# Side-chain changes in an antibody against an Arthrobacter Hpt domain protein

A methionine sits at the end of the target's last helix, just ahead of a short arginine and alanine tail. Its flexible, oily side chain lies in a site ringed by charged residues. The target is an Hpt domain-containing protein from Arthrobacter, and the binder is an antibody Fv.

Target sequence: MTRRCPPLMSLGQLHDLEDSLGGETEACKGFVSNFVDMWTGRFQRLSTAIRTEDLDGAMDAALSLCAASHMVGAKRLEQCAEELIGMLRTGCLQQASMALPSMGRCGRETVHRLVEDYVMRA

Starting antibody: VH: EVQLLESGGGLVQPGGSLRLSCAASGITYSKIYVEYWVRQAPGKGLEWIGSIYSFDPEATYYADSAKGRFTISRDNSKNTLYLQMNSLRAEDTAVYYCARLERYENELSGLWGQGTLVTVSS VL: DIQMTQSPSSLSASVGDRVTITCQASESISDNRLAWYQQKPGKAPKLLIYRASTLQSGVPSRFSGSGSGTDFTLTISSLQPEDFATYYCQQYRYFSSSGNTFGGGTKVEIK

In silico complex, binder last:
């Protein structure tokens, strides 16, 4: 299956988030910093739910990650989360488990890019 | 304000090992920063040795001169950065600095310790 | 790896002189992530400028940076006694295999 690969992040969407916060750049960088800080825990929770075959917990974690990724402009990670949600809705836990390593690498690369190009850019 | 203090330098014979520490003290609430080890041989310029991210301790990067011999790590509970140096050579003789790069009030802040001298000599 | 070439390696100047130091990268620098540092004997380096042209708070306005891509310049418009030091450029990336390479330094001495 061929899919278009979205960018890791969208500066345009980050500027939209700033606008929704009343133009408060420092508050927006704080919000994105929290996303970066929470990534490992969010991924571990998702992975554990899939490994223990907790379908409801896995779906909740995947939906939460998808929403958070959308808010911070993490486009590629958002797509990974959407694909995983699709697998969980069809009950394909083995397929979801096989997608986790790729999703983990995407998320790690995403938070590094968010830090370099947004959070720490002054 | 955060202050950085290196320790663990001294005289060591070629082939030996040494562990440097960089203790951070003072008040900081940011969990997002990058730390470096940089060395300076007597009468020479600055040489980046390697980097580590505060939010992803497995994200370490090394200069070619350090790969395979040096290991950077961090103990977040002690707010302390480490440089483990093995298979030391005479050309590793230098003042070793730790440095931290962080963003504060839309400004990039570069913090440096005072350095610790490592002498590799028989 | 990105190599940073600084010129000149040393220069002699008088108080009040305009001083220009150049830094050339072997590859184009992403987002102009180039920093300038000042180092005095026996002291740690001090950050002066980041992202090629942004002056660190507390750094005198006689310091300025310019350039993009591969060619960068540090200018001191009117050299002061406290400016005699060694200056380094640095390209910086946080997670790249390009490293965080420093230039060879430029020593500014009293004429």
């Amino acid at each position: 299956m061929t899919r278009r690969c979205p960018p890791l992040m969208s500066l345009g969407q980050l500027h939209d988030l700033e606008d929704s916060l009343g133009g408060e750049t420092e508050a927006c960088k704080g919000f994105v910093s929290n996303f970066v800080d929470m990534w490992t825990g969010r991924f571990q929770r998702l992975s554990t739910a899939i490994r223990t075959e907790d379908l409801d917990g896995a779906m909740d974690a995947a939906l939460s990650l998808c929403a958070a990724s959308h808010m911070v402009g993490a486009k590629r990670l958002e797509q990974c989360a959407e694909e995983l949600i699709g697998m969980l809705r069809t009950g394909c836990l083995q397929q979801a488990s096989m997608a986790l390593p790729s999703m983990g690498r995407c998320g790690r690369e995403t938070v590094h890019r968010l830090v370099e190009d947004y959070v720490m850019r002054a | 304000e955060v202050q950085l203090l290196e320790s663990g330098g001294g005289l060591v014979q070629p082939g030996g090992s040494l562990r440097l520490s960089c203790a951070a003290s003072g008040i900081t609430y940011s969990k997002i920063y990058v730390e470096y080890w940089v060395r300076q041989a007597p009468g020479k310029g600055l040489e980046w040795i390697g980097s580590i991210y505060s939010f992803d301790p497995e994200a370490t990067y090394y200069a070619d001169s350090a790969k395979g011999r040096f290991t950077i790590s961090r103990d977040n509970s002690k707010n302390t950065l480490y440089l483990q140096m093995n298979s030391l050579r005479a050309e590793d003789t230098a003042v070793y600095y730790c440095a931290r790069l962080e963003r504060y009030e839309n400004e990039l802040s570069g913090l440096w310790g005072q350095g610790t001298l490592v002498t590799v000599s028989s | 790896d990105i190599q940073m070439t600084q010129s000149p390696s040393s220069l002699s100047a008088s108080v009040g002189d305009r001083v220009t130091i150049t830094c050339q990268a072997s590859e184009s620098i992403s987002d102009n992530r180039l920093a300038w540092y000042q180092q005095k004997p026996g002291k740690a380096p001090k950050l002066l400028i980041y992202r090629a042209s942004t002056l660190q708070s507390g750094v005198p306005s006689r310091f300025s940076g310019s350039g993009s891509g591969t060619d960068f310049t540090l200018t001191i418009s009117s050299l002061q006694p406290e400016d005699f030091a060694t200056y380094y450029c640095q390209q910086y990336r946080y997670f790249s295999s390009s490293g965080n390479t420093f230039g060879g330094g430029t020593k500014v001495e009293i004429k």

All structures and binding effects here are model predictions, and experiments might show something different. Antibody residues are marked HC (heavy chain) or LC (light chain) and numbered sequentially along each chain, while unmarked residues belong to the target. Each step is compared with the current lead, which at first is the starting antibody.

## HC Arg103Lys

Can lysine stand in for arginine in CDR-H3? HC Arg103 forms a salt bridge with Glu26, hydrogen bonds to the Val119 backbone, and rests against Met120, Ala122 and the like-charged Lys29.

Predicted affinity is far lower, and the variant has no reliable pose. Positive charge alone is evidently not enough, perhaps because lysine's small amino tip cannot reproduce the contacts of arginine's broad, flat end.

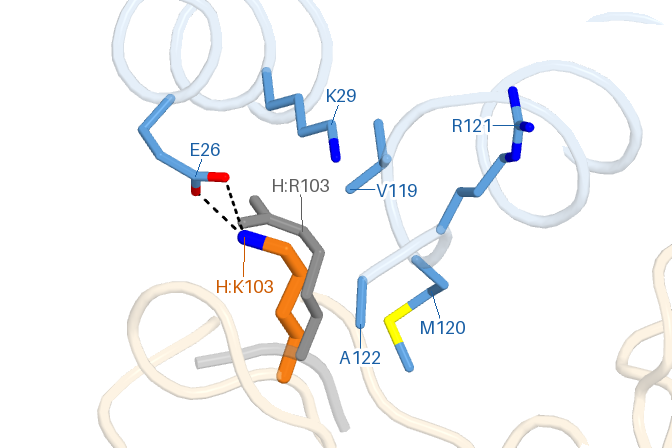
HC Arg103Lys near Glu26, Lys29 and Val119 to Ala122, with the old side chain gray, the new one orange and the target blue. These views use one predicted model apiece and draw its polar contacts as dashes; a bond that most other predictions lack is treated as absent in the text.

## HC Asp56Gln and LC Tyr94Trp

What happens when an acid turns neutral and a ring grows? HC Asp56 in CDR-H2 pairs with Arg108 and hydrogen bonds to His112. LC Tyr94 in CDR-L3 lies against Glu116 and Met120.

The predicted effect is strongly negative, with no trustworthy pose to inspect. Glutamine cannot form the salt bridge and tryptophan may crowd the helix, but either could be responsible.

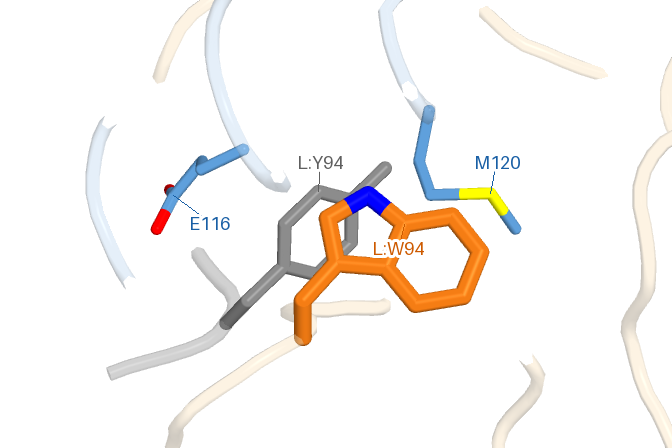
LC Tyr94Trp with the target's Glu116 and Met120.

## HC Tyr53Arg

How does a positive charge fare where HC Tyr53, in CDR-H2, leans on His112?

It underperforms badly in silico, and its placement is uncertain. A long, charged side chain may be a poor substitute for a neutral ring in this pocket of the interface.

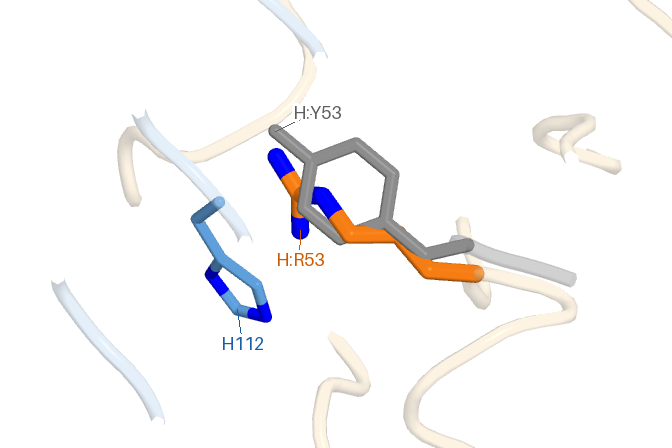
HC Tyr53Arg beside the target's His112.

## HC Lys31Asn and LC Asp31Tyr

What if both chains give up a charge in their first CDR? HC Lys31 only grazes Asp37, while LC Asp31 sits against Arg121 in a salt bridge.

The modelled interaction gets much weaker, and no dependable pose emerges. Losing the partner for Arg121 is a plausible cause, though the two changes are not separated.

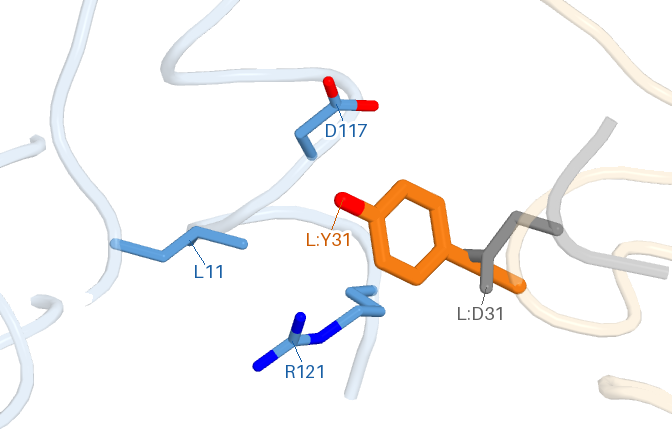
LC Asp31Tyr with the target's Leu11, Asp117 and Arg121.

## HC Tyr33Trp

Is there room for a larger ring in CDR-H1, where HC Tyr33 just brushes Met120?

The change is predicted to be harmful and leaves the pose in doubt. So faint a contact explains little, although tryptophan might disturb the loop itself.

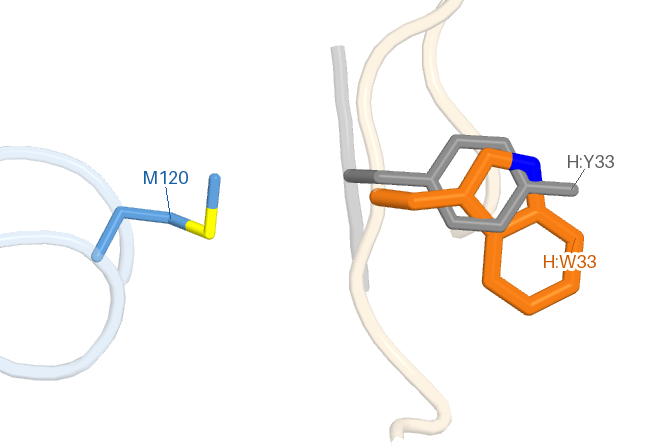
HC Tyr33Trp near the target's Met120.

## HC Tyr53Asp

Would an acid suit the spot where HC Tyr53 meets His112?

Predicted affinity is much lower, again without a credible pose. Since both charges fare poorly here, the position probably prefers a neutral ring.

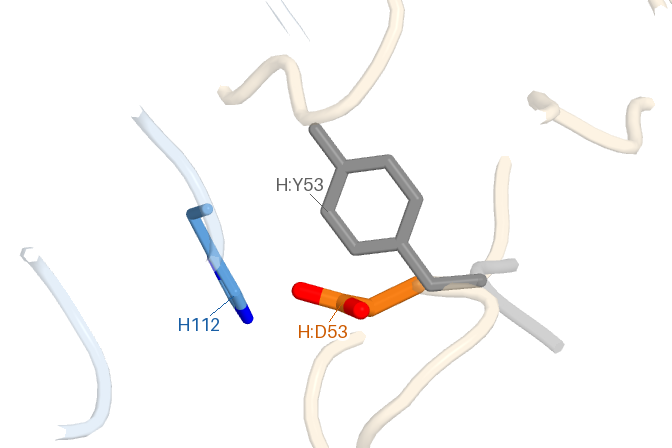
HC Tyr53Asp beside the target's His112, with the variant laid onto the earlier design's pose.

## HC Glu105Lys and HC Gly110Ala

What do a charge reversal and an added methyl group do in CDR-H3? HC Glu105 makes only glancing contact with Glu26, and HC Gly110 has no lasting contact with the target.

The pair outperforms the starting antibody in silico, and both changes enter the current lead. HC Lys105 still only skims Glu26 and HC Ala110 stays off the target, but HC Ile32 now reaches Val119. Removing an acid near Glu26 may ease repulsion, or alanine may steady the loop. Neither can be credited alone.

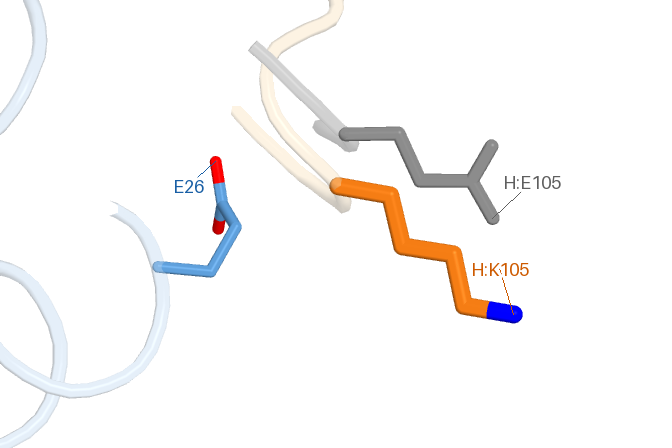
HC Glu105Lys near the target's Glu26.

## HC Tyr53Phe and LC Arg93Tyr

What comes of dropping a hydroxyl and trading a charge for a ring? HC Tyr53 touches His112, and LC Arg93 in CDR-L3 forms a salt bridge with Glu116.

Together they are predicted to be harmless but no help, so neither is kept. HC Phe53 has no stable target contact, while LC Tyr93 settles against Glu116. Unless the effects cancel, neither the hydroxyl nor this salt bridge seems essential. The ring at HC 53 may matter mostly for shaping the antibody's own surface.

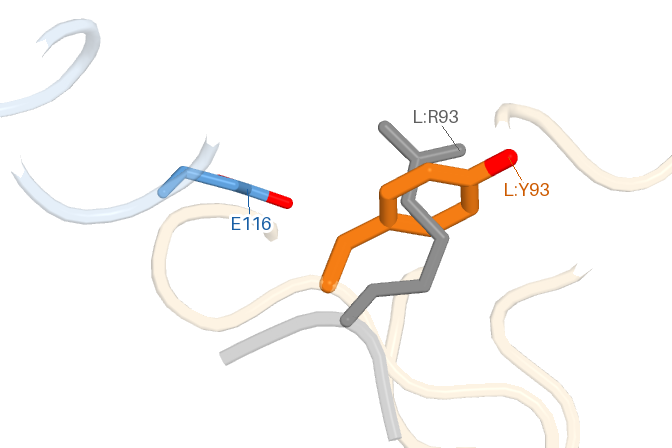
LC Arg93Tyr with the target's Glu116.

## LC Asn100Phe

Does it matter what sits at LC Asn100, a CDR-L3 residue with no steady hold on the target?

The modelled interaction gets much stronger, and the change joins the current lead. The phenylalanine makes no steady target contact either. Meanwhile HC Val34 loses touch with Met120, and LC Arg93 gives up its salt bridge with Glu116. These contacts do not explain the gain, though the ring might brace the loops from within the antibody.

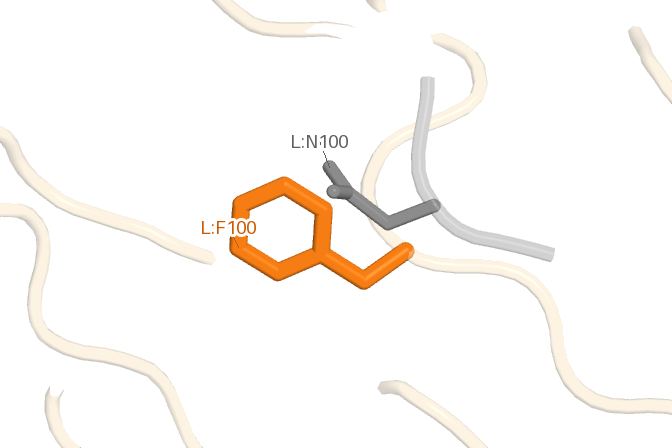
LC Asn100Phe, with no target residue close enough to be drawn.

## HC Arg103Glu and HC Asn106Met

Can CDR-H3 take an acid and an oily side chain together? HC Arg103 still links Glu26 with the Val119 backbone, and HC Asn106 shares a backbone hydrogen bond with Glu26.

The predicted effect is heavily negative, and the pose is unresolved. Glutamate probably repels Glu26, and it cannot donate a hydrogen bond to Val119. The methionine's share is unknown.

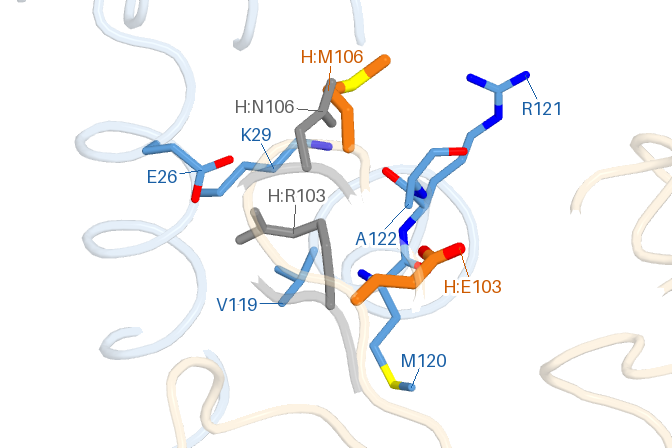
HC Arg103Glu and HC Asn106Met near the target's Glu26, Lys29 and Val119 to Ala122, with the variant laid onto the earlier design's pose.

## HC Ala59Asp

How does another acid in CDR-H2 fare? HC Ala59 sits at the very edge of contact with Arg108 and His112.

Predicted affinity is higher, and the aspartate is carried forward. It takes over the Arg108 salt bridge and His112 hydrogen bond from HC Asp56. HC Tyr61 gains a hydrogen bond to Arg108 and HC Ile32 meets Asp37, while HC Phe55 leaves His112. An acid at HC 59 seems better placed to serve this basic patch.

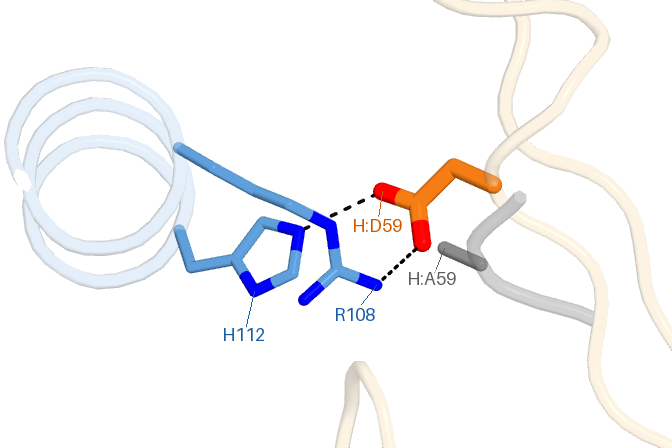
HC Ala59Asp with the target's Arg108 and His112.

## HC Leu108Phe

What would a ring do at HC Leu108, a CDR-H3 residue that lightly touches Met120 and Ala122?

The change is predicted to be very harmful and is dropped. The ring does press on Ala122, and HC Phe55 returns to His112. However, HC Ile32 loses Asp37 and HC Tyr61 loses Arg108, suggesting that the extra bulk shifts the whole antibody.

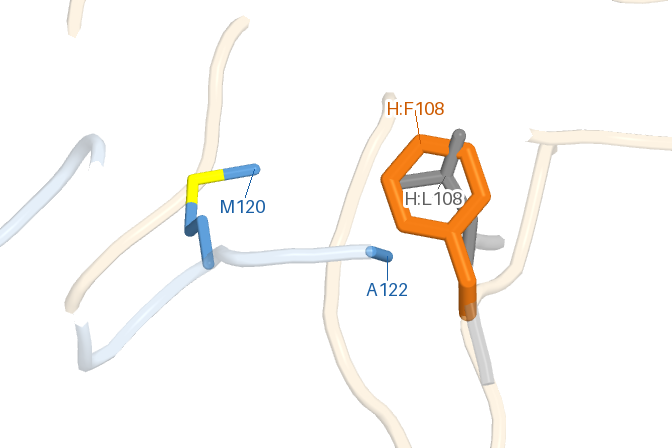
HC Leu108Phe with the target's Met120 and Ala122.

## HC Ile32Tyr and LC Phe95Tyr

Can tyrosines replace two hydrophobic residues? HC Ile32 in CDR-H1 nestles among Ser33, Val36, Asp37, Val115, Val119 and Met120. LC Phe95 in CDR-L3 covers His112, Val115 and Glu116.

The pair falls far short of the current lead in silico. HC Tyr32 keeps most of the packing and hydrogen bonds to Asp37 and the Ser33 backbone, but LC Tyr95 comes away from the target. Other polar contacts appear, while HC Phe55 loses Val36 and HC Asp59 loses its salt bridge. The new bonds apparently cannot make up for the disturbed fit, whichever tyrosine causes it.

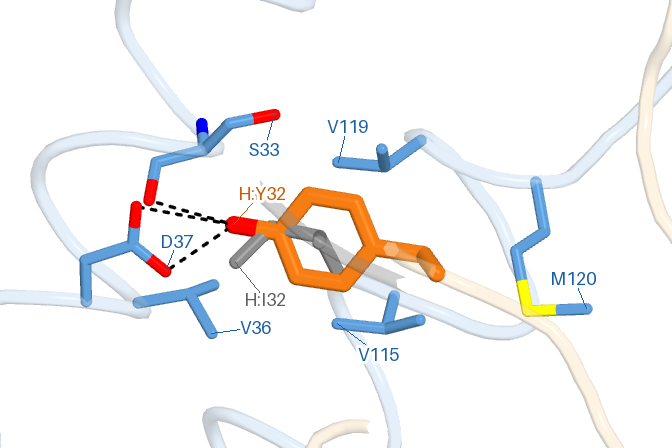
HC Ile32Tyr among the target's Ser33, Val36, Asp37, Val115, Val119 and Met120.

## HC Asp59Asn

Can an amide do the work of HC Asp59, which pairs with Arg108 and hydrogen bonds to His112?

The modelled interaction gets far weaker. Asparagine only grazes both residues, and HC Tyr61 lets go of Arg108, although LC Arg33 gains a salt bridge with Glu116. Asparagine is nearly the same size as aspartate, so the negative charge is probably what counts.

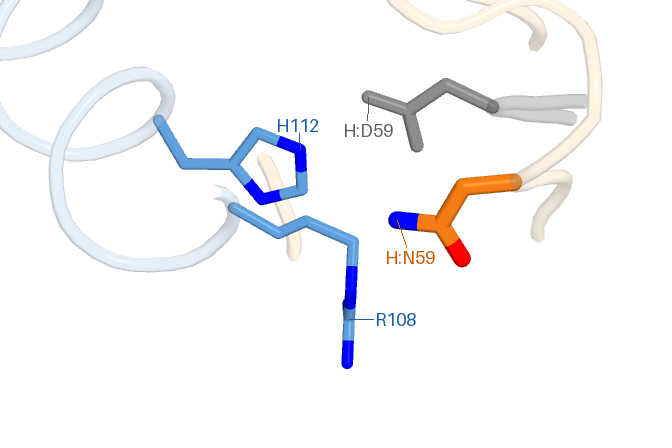
HC Asp59Asn with the target's Arg108 and His112.

## HC Lys105Gly and LC Tyr94Arg

What if one positive charge leaves CDR-H3 and another arrives in CDR-L3? HC Lys105 has no persistent target contact at this point, while LC Tyr94 rests on Glu116 and Met120.

Predicted affinity is lower. HC Gly105 just skims Glu26. LC Arg94 forms salt bridges with Glu116 and Asp117, but it leaves Met120 and comes close to the like-charged Arg113, and LC Phe95 slips off His112. Those costs may outweigh the new bridges, or glycine may loosen CDR-H3.

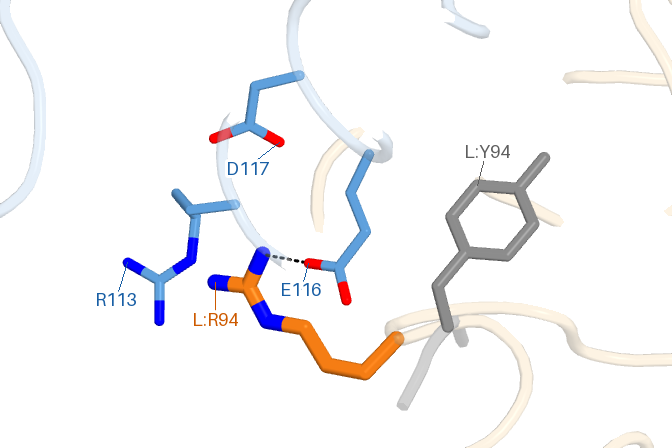
LC Tyr94Arg with the target's Arg113, Glu116 and Asp117, with the old binder laid onto the new pose.

## HC Phe55Leu

Will a smaller hydrophobic side chain do in CDR-H2, where HC Phe55 lies across Val36 and Val115?

The predicted effect is sharply negative. Leucine touches Asp37 instead of the valines. HC Tyr53 moves onto Val115, while LC Tyr94 loses Met120 and HC Lys31 loses its hydrogen bond to Asn34. Spanning the two helices seems to take the reach of the ring.

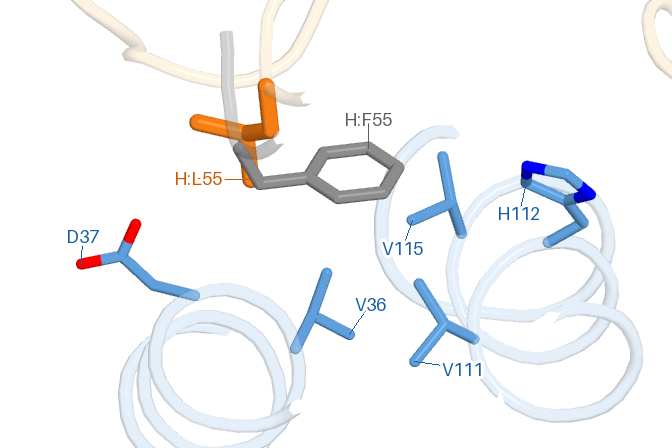
HC Phe55Leu with the target's Val36, Asp37, Val111, His112 and Val115.

## HC Arg103Thr and LC Tyr50His

How do smaller polar residues fare around the target's tail? HC Arg103 contacts Glu26, Lys29, Val119, Met120 and Ala122, and the framework residue LC Tyr50 rests on Ala122.

Predicted affinity is about the same, so the current lead stands. HC Thr103 keeps the Val119 backbone bond and the Met120 contact, shedding both the Glu26 salt bridge and the close approach to Lys29. LC His50 hydrogen bonds to the Ala122 backbone, and HC Lys105 engages Glu26. Arginine is thus replaceable in this setting, possibly because the backbone bond survives and other contacts compensate.

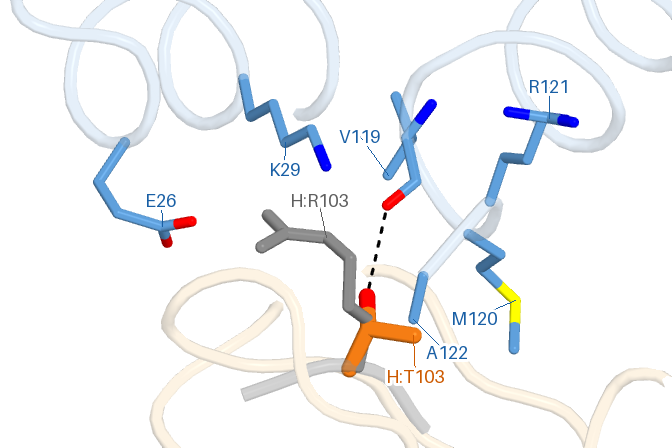
HC Arg103Thr with the target's Glu26, Lys29 and Val119 to Ala122.

## The best design

The best design carries HC Ala59Asp, HC Glu105Lys, HC Gly110Ala and LC Asn100Phe. It far outperforms the starting antibody in silico, and its interface is predicted with confidence.

Final antibody: VH: EVQLLESGGGLVQPGGSLRLSCAASGITYSKIYVEYWVRQAPGKGLEWIGSIYSFDPEDTYYADSAKGRFTISRDNSKNTLYLQMNSLRAEDTAVYYCARLERYKNELSALWGQGTLVTVSS VL: DIQMTQSPSSLSASVGDRVTITCQASESISDNRLAWYQQKPGKAPKLLIYRASTLQSGVPSRFSGSGSGTDFTLTISSLQPEDFATYYCQQYRYFSSSGFTFGGGTKVEIK

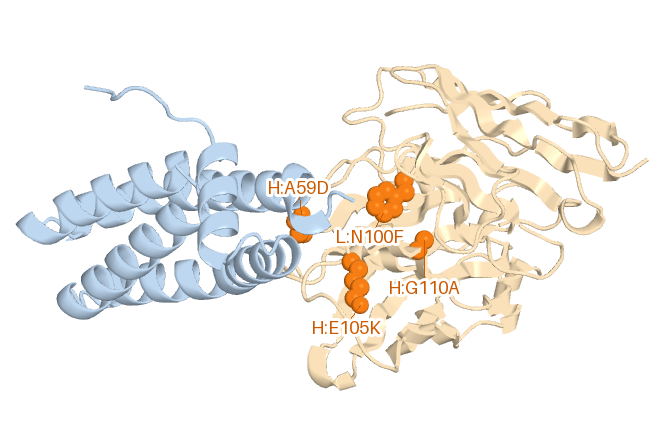
The whole final complex, with the target pale blue, the binder pale orange and the side chains that differ from the start as orange spheres.

## What this target wants from a binder

The predictions favor close-fitting, largely hydrophobic cover for Val36, Val115, Val119 and Met120. HC Ile32, HC Phe55, LC Tyr94 and LC Phe95 provide it, and the evidence is clearest for the ring at HC 55.

Around that patch, they favor an acid at HC 59 for Arg108 and His112, backed by HC Tyr61, and probably an acid at LC 31 for Arg121. HC 103 appears to need a well-placed donor for the Val119 backbone: arginine, or threonine when accompanied by LC His50. LC Arg33 and LC Arg51 bond to the backbone at Glu116 and Ala122. Residues off the interface count too, with phenylalanine strongly favored at LC 100, and HC Lys105 and HC Ala110 favored as a pair.

The predictions argue against a charge at HC 53, lysine and probably glutamate at HC 103, and larger side chains at HC 33 and HC 108. They also disfavor designs that gain polar contacts at the expense of the hydrophobic fit.